# Fitting an antibody to the strands and loops of GrlR

Small nonpolar side chains offer a binder little to grip, while polar groups are costly to bury without partners. This site on the GrlR family regulatory protein from Shewanella algae poses both problems: its strands and loops mix glycine, alanine, valine and proline with threonine, glutamine and glutamate. The binder is an antibody Fv. Nothing here is measured; every structure and outcome is a prediction.

Target sequence: MLVDGIYKVSFGSNVGMSGQGLVTISNGSVNGGDFGYLYQGAIKESSSGLEATLNISQHDKSAQSVFGSLTNFTLVLGGTLLNDKSFNVSGAVAEQPGLQITINGFFLKPLV

Starting design: VH: EVQLVESGGGLVQPGGSLRLSCAASGFTFRLSYMHWVRQAPGKGLEWVASIVTTVGKTYYADSVKGRFTISADTSKNTAYLQMNSLRAEDTAVYYCARQPILFDSLNAFNYWGQGTLVTVSS VL: DIQMTQSPSSLSASVGDRVTITCRASQSIGNVLAWYQQKPGKAPKLLIYSASSLQSGVPSRFSGSRSGTDFTLTISSLQPEDFATYYCQQNYSPYGTFGQGTKVEIK

Predicted starting complex, target first:
């Protein structure tokens, strides 16, 4: 069971770019971002492991994602809890399945 | 094991409508891209439409945009293609095909149905 | 929009011949290219995925390779069951564009 909190996320794509961001996770709801993009979606546990869907949208037109010029896209992710405060997921951009990403998440602080 | 079974093809007049079904089994339907690919008699393969079953996002070839609608019912492991305003050039065998989203990373259509024939003729 | 240019459109060959078929992508697609075999009246069958990875159950006489945006399917020694039409497909973006096909006929 992944605990609610503020998480640091670190990610890398198969096109060689990486990045970091912050998210809140509250009852499976995921909200956060980085200096250029917002992250919004859901994360859940199922019989097949951890699953997540995230909508990623640009809020700073000068920014590029780990996939270059994409401004709005959806991630479909699967993976595992490492413990109740950390996870590893990977998957693809739904709109462009050749673009793949790996994300590690680590608990920082509880929500208020 | 894995099966994809198309149905709903037939003869229809120009301007008419048909709904194709693709019943799936033997894989995790909710973690798939489902595709419709058509092949006109004596011609090559043409991608028509796709749906990401996990999130419901849909994509269409320009040749069918506005006339065809792809959908999926994950409770029934079935994809659909609603075809409206049919034209003679839509005459083809329509295949459904599956591509995995997670855990396989193939980026290819690894399973195909047998196809269903749609004939648009006066 | 990614265009896939496949050549030749047809070829005649004898059993035992080495056969090569090429596809060129109009832009970079990495290794996200598949090859399919289709026999008359049958659905296509996946042969090669990720440009060079052999699908399970496919004979080792089939191989795929990439040089930049040029992709090649090779049949090292053509067998009677290999007379079919072959298609390349990019699935990088936007959504599964196919080459026009190559018909391999008996000489």
């Amino acid at each position: 069971m992944l605990v609610d909190g503020i998480y640091k996320v670190s990610f890398g794509s198969n096109v060689g770019m990486s990045g970091q961001g912050l998210v809140t996770i509250s009852n499976g709801s995921v909200n956060g971002g980085d200096f250029g993009y917002l992250y919004q979606g859901a994360i859940k546990e199922s019989s097949s492991g951890l699953e997540a869907t995230l909508n990623i949208s640009q809020h700073d037109k000068s920014a590029q994602s780990v996939f270059g010029s994409l401004t709005n896209f959806t991630l479909v992710l699967g993976g595992t809890l490492l413990n109740d405060k950390s996870f590893n997921v990977s998957g693809a951009v739904a709109e462009q399945p050749g673009l793949q990403i790996t994300i590690n998440g680590f608990f920082l602080k509880p929500l208020v | 094991e894995v099966q994809l079974v198309e149905s709903g093809g037939g003869l229809v007049q120009p301007g008419g409508s048909l709904r194709l079904s693709c019943a799936a089994s033997g894989f995790t339907f909710r973690l798939s891209y489902m595709h419709w690919v058509r092949q006109a008699p004596g011609k090559g393969l043409e991608w028509v439409a796709s749906i990401v079953t996990t999130v419901g996002k849909t994509y269409y070839a320009d040749s069918v945009k506005g006339r065809f609608t792809i959908s999926a019912d994950t409770s029934k492991n079935t994809a659909y293609l609603q075809m409206n305003s049919l034209r003679a050039e839509d005459t083809a065998v329509y295949y459904c095909a599956r591509q995995p989203i997670l855990f396989d990373s193939l980026n290819a259509f690894n399973y195909w149905g047998q196809g269903t024939l749609v004939t648009v003729s006066s | 929009d990614i265009q896939m240019t496949q050549s030749p459109s047809s070829l005649s060959a004898s059993v035992g011949d080495r056969v090569t078929i090429t596809c060129r992508a109009s832009q970079s697609i990495g290794n996200v290219l598949a090859w399919y075999q289709q026999k008359p009246g049958k659905a296509p069958k996946l042969l090669i995925y990720s440009a060079s990875s052999l699908q399970s159950g496919v004979p080792s006489r089939f191989s795929g390779s990439r040089s930049g945006t040029d992709f090649t399917l090779t049949i090292s020694s053509l067998q009677p069951e290999d007379f079919a039409t072959y298609y390349c497909q990019q699935n990088y973006s936007p959504y599964g564009t196919f080459g026009q096909g190559t018909k391999v006929e008996i000489k």

Numbering runs sequentially along each chain, without an antibody numbering scheme. Binder residues carry VH or VL, and residues without a prefix belong to the target. Each variant is compared with the parent sequence, the best design up to that point.

## Around the Q96–L99 stretch

What does VH Y33D do in CDR-H1? It ranks far worse and is dropped. The tyrosine lies against P97, whereas the aspartate variant cannot be placed reliably on the target. A short, charged side chain is probably a poor replacement for an aromatic face against a proline ring.

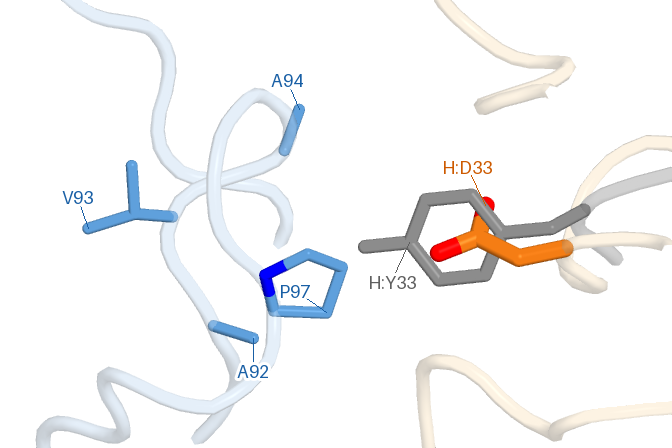
VH Y33D near A92, V93, A94 and P97, with the old side chain gray, the new one orange and target residues blue. In every panel, a dashed line is a polar contact in that particular model; the description keeps to bonds found in a majority of the models.

How does VL Y92I fare in CDR-L3? It is predicted to destabilize the complex and is discarded. Tyrosine covers G98 and L99, but with isoleucine the binding geometry becomes uncertain. Hydrophobicity alone seems insufficient; a flat ring may fit better over the exposed backbone of a glycine.

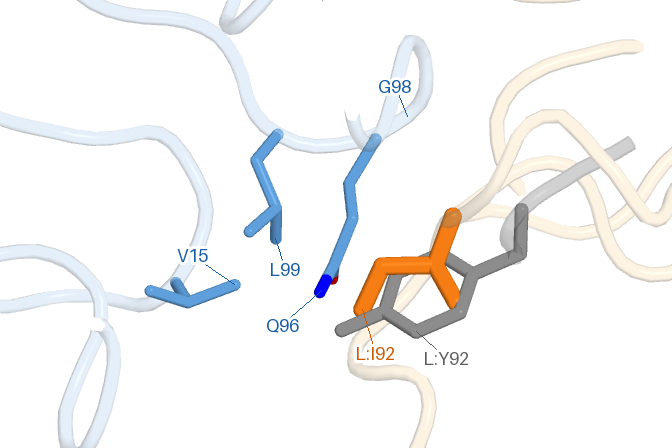
VL Y92I near V15, Q96, G98 and L99.

What follows from VH Q99R in CDR-H3? Computed binding goes up, and the variant becomes the parent sequence. Glutamine only grazes P97, while the longer arginine rests against it. VH L102 also gains contact with V76, and VL Y92 with Q96, suggesting a snugger fit overall.

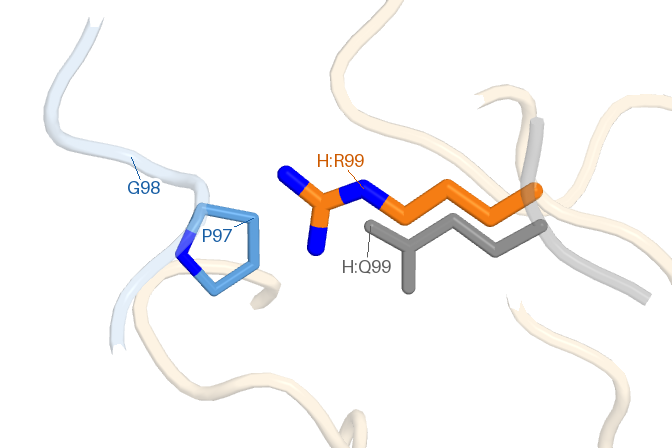
VH Q99R beside P97 and G98.

Does VL N91G in CDR-L3 matter? The ranking is essentially unchanged, so it is not adopted. Asparagine brushes P97 and G98, and glycine still brushes P97. The side chain apparently contributes little.

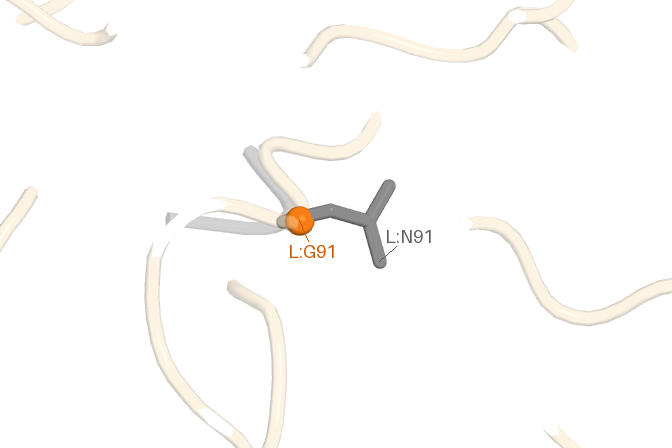
VL N91G, with no target residue close enough to draw.

What happens when VH S32Y, VH F103Y, VH D104G and VL P94A are combined? Computed binding falls sharply, and the set is rejected. In the parent sequence, VH F103 meets G78 and VL P94 meets E95 and P97, while VH S32 and VH D104 have no consistent contact. The variant has no dependable pose. Altered packing or looser loops could be responsible, but no substitution can be singled out.

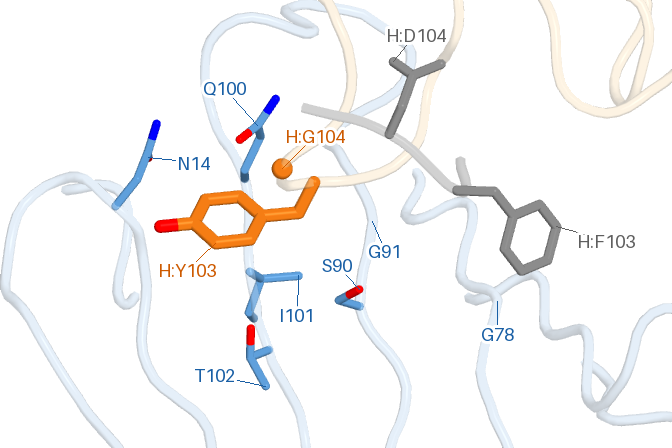
VH F103Y and VH D104G, with the variant laid onto the earlier design's pose, near N14, G78, S90, Q100, I101 and T102.

## The V15 flank and neighboring loops

What is the effect of VL G30Y in CDR-L1? It is computed to be favorable and is kept. Glycine makes no lasting contact, whereas tyrosine reaches V15, plausibly burying more nonpolar surface. Elsewhere, VH Y33 and VH R99 gain hydrogen bonds to the backbones of V93 and P97, respectively, and VH V52 meets A94, although VH F103 leaves G78.

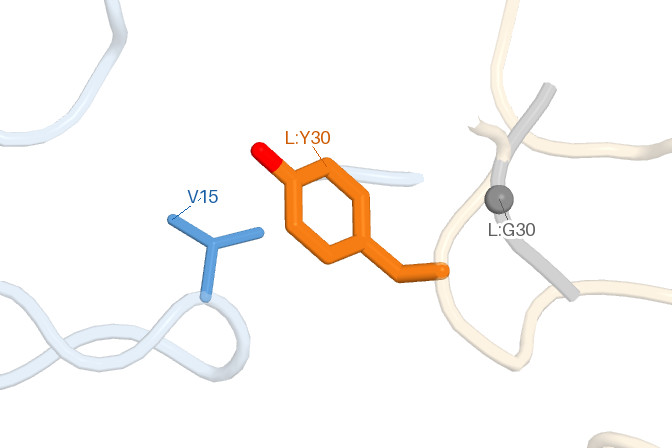
VL G30Y beside V15.

How do VH S105G in CDR-H3 and VL Y92W perform together? The pair ranks better, and both are carried forward. Where serine only skims Q100, the glycine backbone forms a hydrogen bond with it. Tryptophan retains tyrosine's contacts with Q96, G98 and L99, including the backbone hydrogen bonds, and its larger ring also reaches V15. Either change could account for the gain.

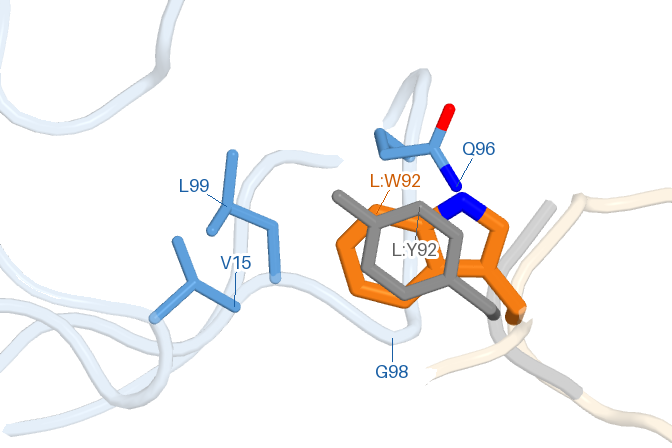
VL Y92W among V15, Q96, G98 and L99.

What about VL V32I in CDR-L1? Computed binding holds about level, and valine stays. Both side chains sit against G98, and the extra carbon finds no new partner.

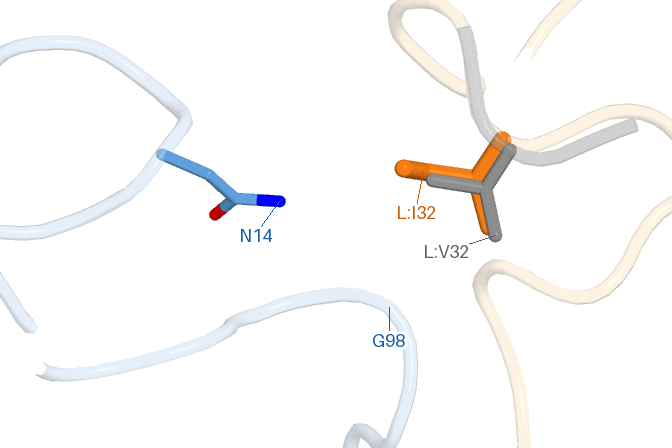
VL V32I near N14 and G98.

## The strand face and the central loop contacts

What does VH T54M bring to CDR-H2? It is predicted to stabilize the complex and joins the parent sequence. Threonine touches V76; methionine touches both V76 and E51. Its long, flexible side chain probably spreads more effectively across the strands. VH V52 gains contact with V76, VH V55 with T53 and VH F103 with N14, while VL W92 loses its backbone hydrogen bond to Q96.

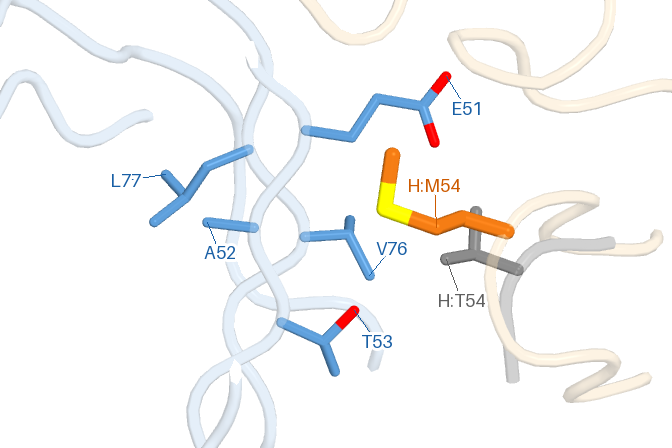
VH T54M near E51, A52, T53, V76 and L77.

How does VL N91G behave in this background? It ranks about the same and is set aside. Either residue forms a main-chain hydrogen bond with the G98 backbone, an interaction that needs no side chain. An added contact between VH M54 and T53 brings no evident benefit.

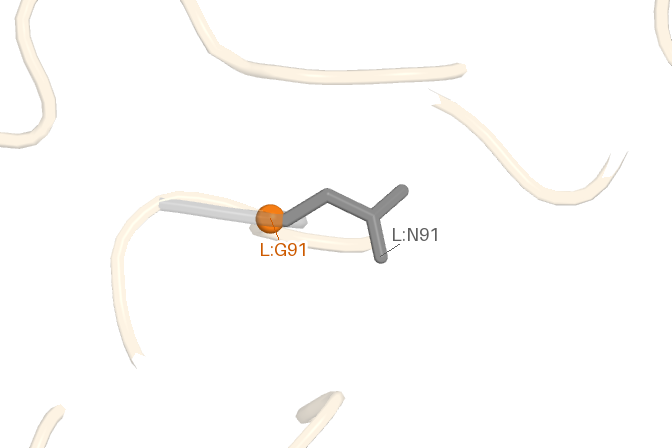
VL N91G, without any target residue in drawing range.

And VH R99F? The substitution is computed to be neutral, so arginine remains. Phenylalanine still lies against P97 but cannot supply arginine's hydrogen bond to that backbone. VH Y33 gains packing and a hydrogen bond at A94, while VH N107 loses both at Q100. These shifts may cancel, and a positive charge seems unnecessary here.

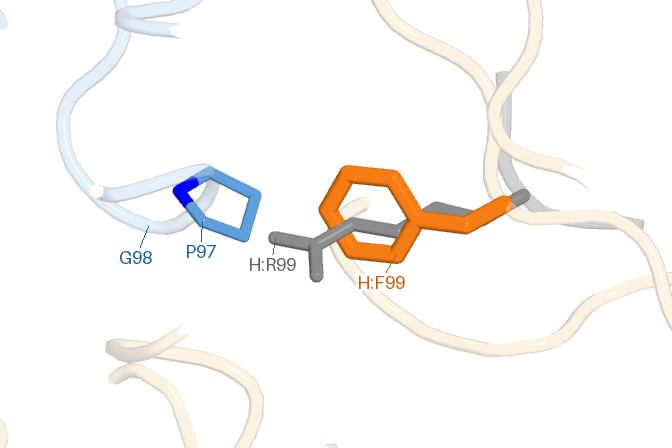
VH R99F beside P97 and G98.

What does the model make of VL N91F? It ranks worse and is not retained. The ring contacts P97, but the backbone hydrogen bond to G98 disappears. VH K57 also loses its salt bridge with E95, and VH F103 its contact with N14. The bulk seems to shift the interface at a cost that new contacts from VH L31 and VL Y95 do not repay.

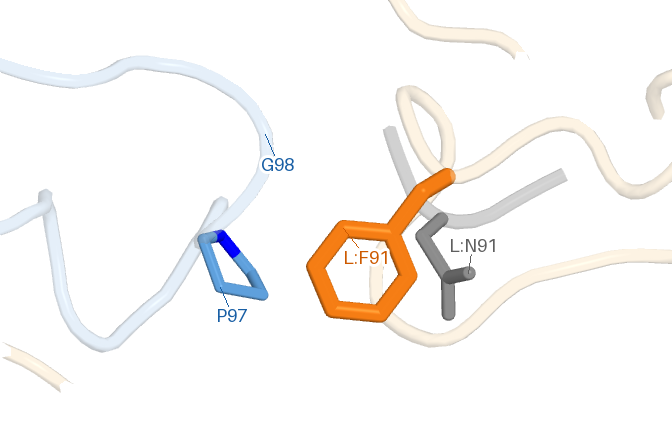
VL N91F next to P97 and G98.

Do VH T53A in CDR-H2 and VH G105E make a difference? Computed binding hardly moves, and neither is kept. VH position 53 has no regular target contact with either residue. VH position 105 now only grazes Q100, as glycine or glutamate, which may explain the tolerance.

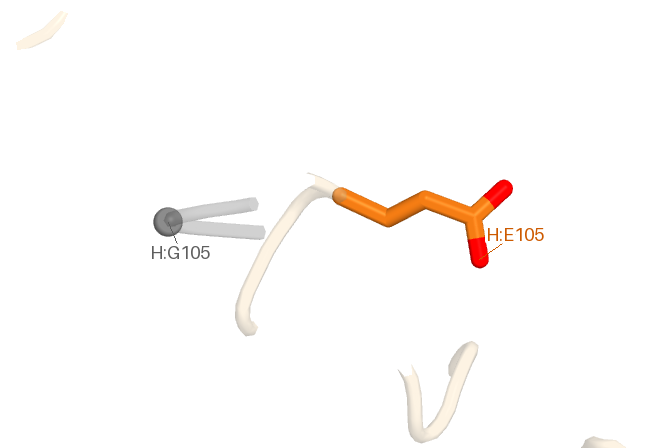
VH G105E, with the old binder laid onto the new pose and no target residue near enough to show.

Where do VH R99Q, VH D104G, VL N91G and VL W92Y lead? Together they are computed to be strongly unfavorable, and the parent sequence stands. VH Q99 preserves arginine's contacts with P97, and VH position 104 still has no steady partner. VL G91 loses the hydrogen bond to G98. VL Y92 keeps L99 and hydrogen-bonds to Q96, but gives up tryptophan's packing against V15, Q96 and G98 and its bond to G98. The E95 salt bridge and the N14 contact also go, despite gains around A92 and A94. Reduced loop coverage is a plausible cause, though the individual effects cannot be separated.

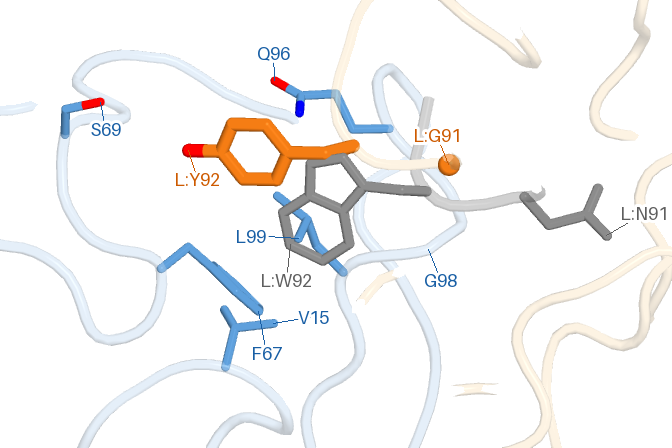
VL W92Y and VL N91G near V15, Q96, G98 and L99.

## The heavy-chain rim

What comes of VH V55I and VH Y59W in CDR-H2, with VH P100S in CDR-H3 and VL N91G? Computed binding rises, and all four enter the parent sequence. Isoleucine adds T74 to valine's contacts with T53 and V76. Tryptophan rests on A94 and E95, which tyrosine only brushes. VH position 100 remains without a stable contact, and VL G91 keeps the backbone bond to G98. VH Y33 engages A94, while VH F103 trades packing at S90 and T102 for I101. The larger CDR-H2 side chains are plausible contributors, but neither is tested alone.

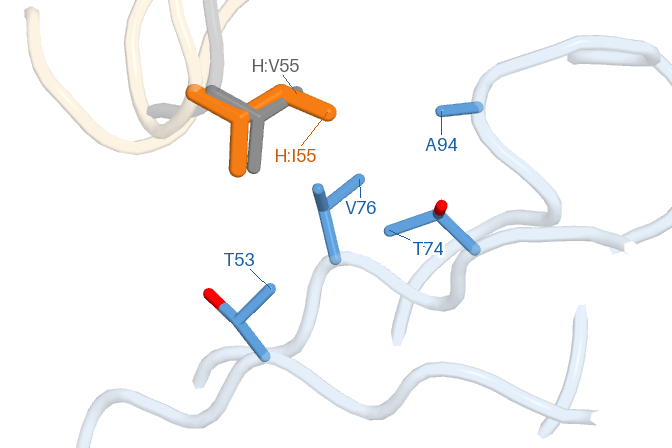
VH V55I near T53, T74, V76 and A94.

How does the combination of VH L31Y, VH K57T, VL S93T and VL P94D compare? It is predicted to destabilize the complex and is left behind. VH Y31 improves on leucine's glancing contacts, meeting G78 and hydrogen-bonding to the backbones of S48 and L50. However, VH T57 loses lysine's salt bridge with E95, and VL D94 only grazes P97, where proline sits against both E95 and P97. VL position 93 stays marginal, VL Y95 gains P97, and VH I55 loses T74. Removing a positive charge and adding a negative one near E95 may outweigh the gains, although the cause is not isolated.

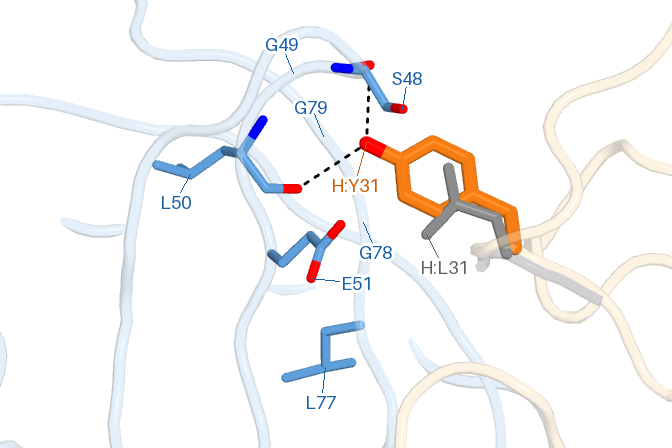
VH L31Y near S48, L50, E51, L77 and G78.

## What the target wants from a binder

The best design ranks far better than the start and has a confidently predicted interface. It carries VH T54M, V55I, Y59W, Q99R, P100S and S105G, together with VL G30Y, N91G and Y92W.

Final design: VH: EVQLVESGGGLVQPGGSLRLSCAASGFTFRLSYMHWVRQAPGKGLEWVASIVTMIGKTWYADSVKGRFTISADTSKNTAYLQMNSLRAEDTAVYYCARRSILFDGLNAFNYWGQGTLVTVSS VL: DIQMTQSPSSLSASVGDRVTITCRASQSIYNVLAWYQQKPGKAPKLLIYSASSLQSGVPSRFSGSRSGTDFTLTISSLQPEDFATYYCQQGWSPYGTFGQGTKVEIK

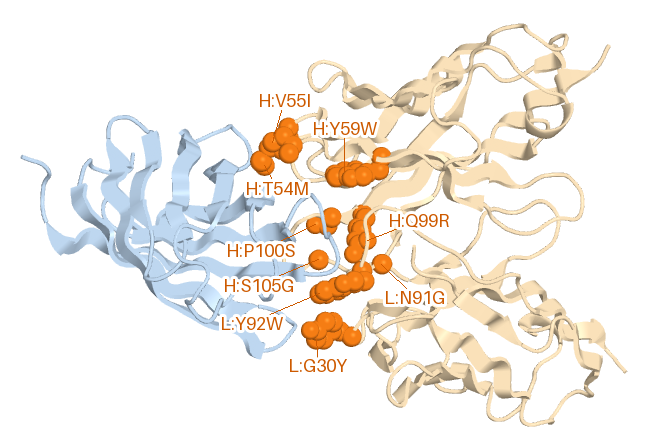
The whole final complex, with the target pale blue, the binder pale orange and side chains that differ from the start as orange spheres.

The predictions favor broad side chains over the target's loops: tyrosine at VH 33 and arginine or phenylalanine at VH 99 against P97, tyrosine at VL 30 against V15, and an aromatic at VL 92 over G98 and L99. On the strands, they favor methionine at VH 54, across E51 and V76. VL W92, VH I55 and VH W59 extend the coverage, though each is supported only in combination.

The modelled interface also uses VH I101, L102 and F103 for nonpolar contact, VL P94 against P97, and salt bridges from VH R30 to E51 and VH K57 to E95. Each variant that loses the E95 bridge ranks worse, though always with other changes in contact.

The predictions argue for keeping VL 91 small, leaving its backbone free to bond with G98, and against aspartate at VH 33, isoleucine at VL 92 and phenylalanine at VL 91. VH D104G and an acidic residue at VL 94 also warrant caution, since they appear only in combinations computed to be unfavorable.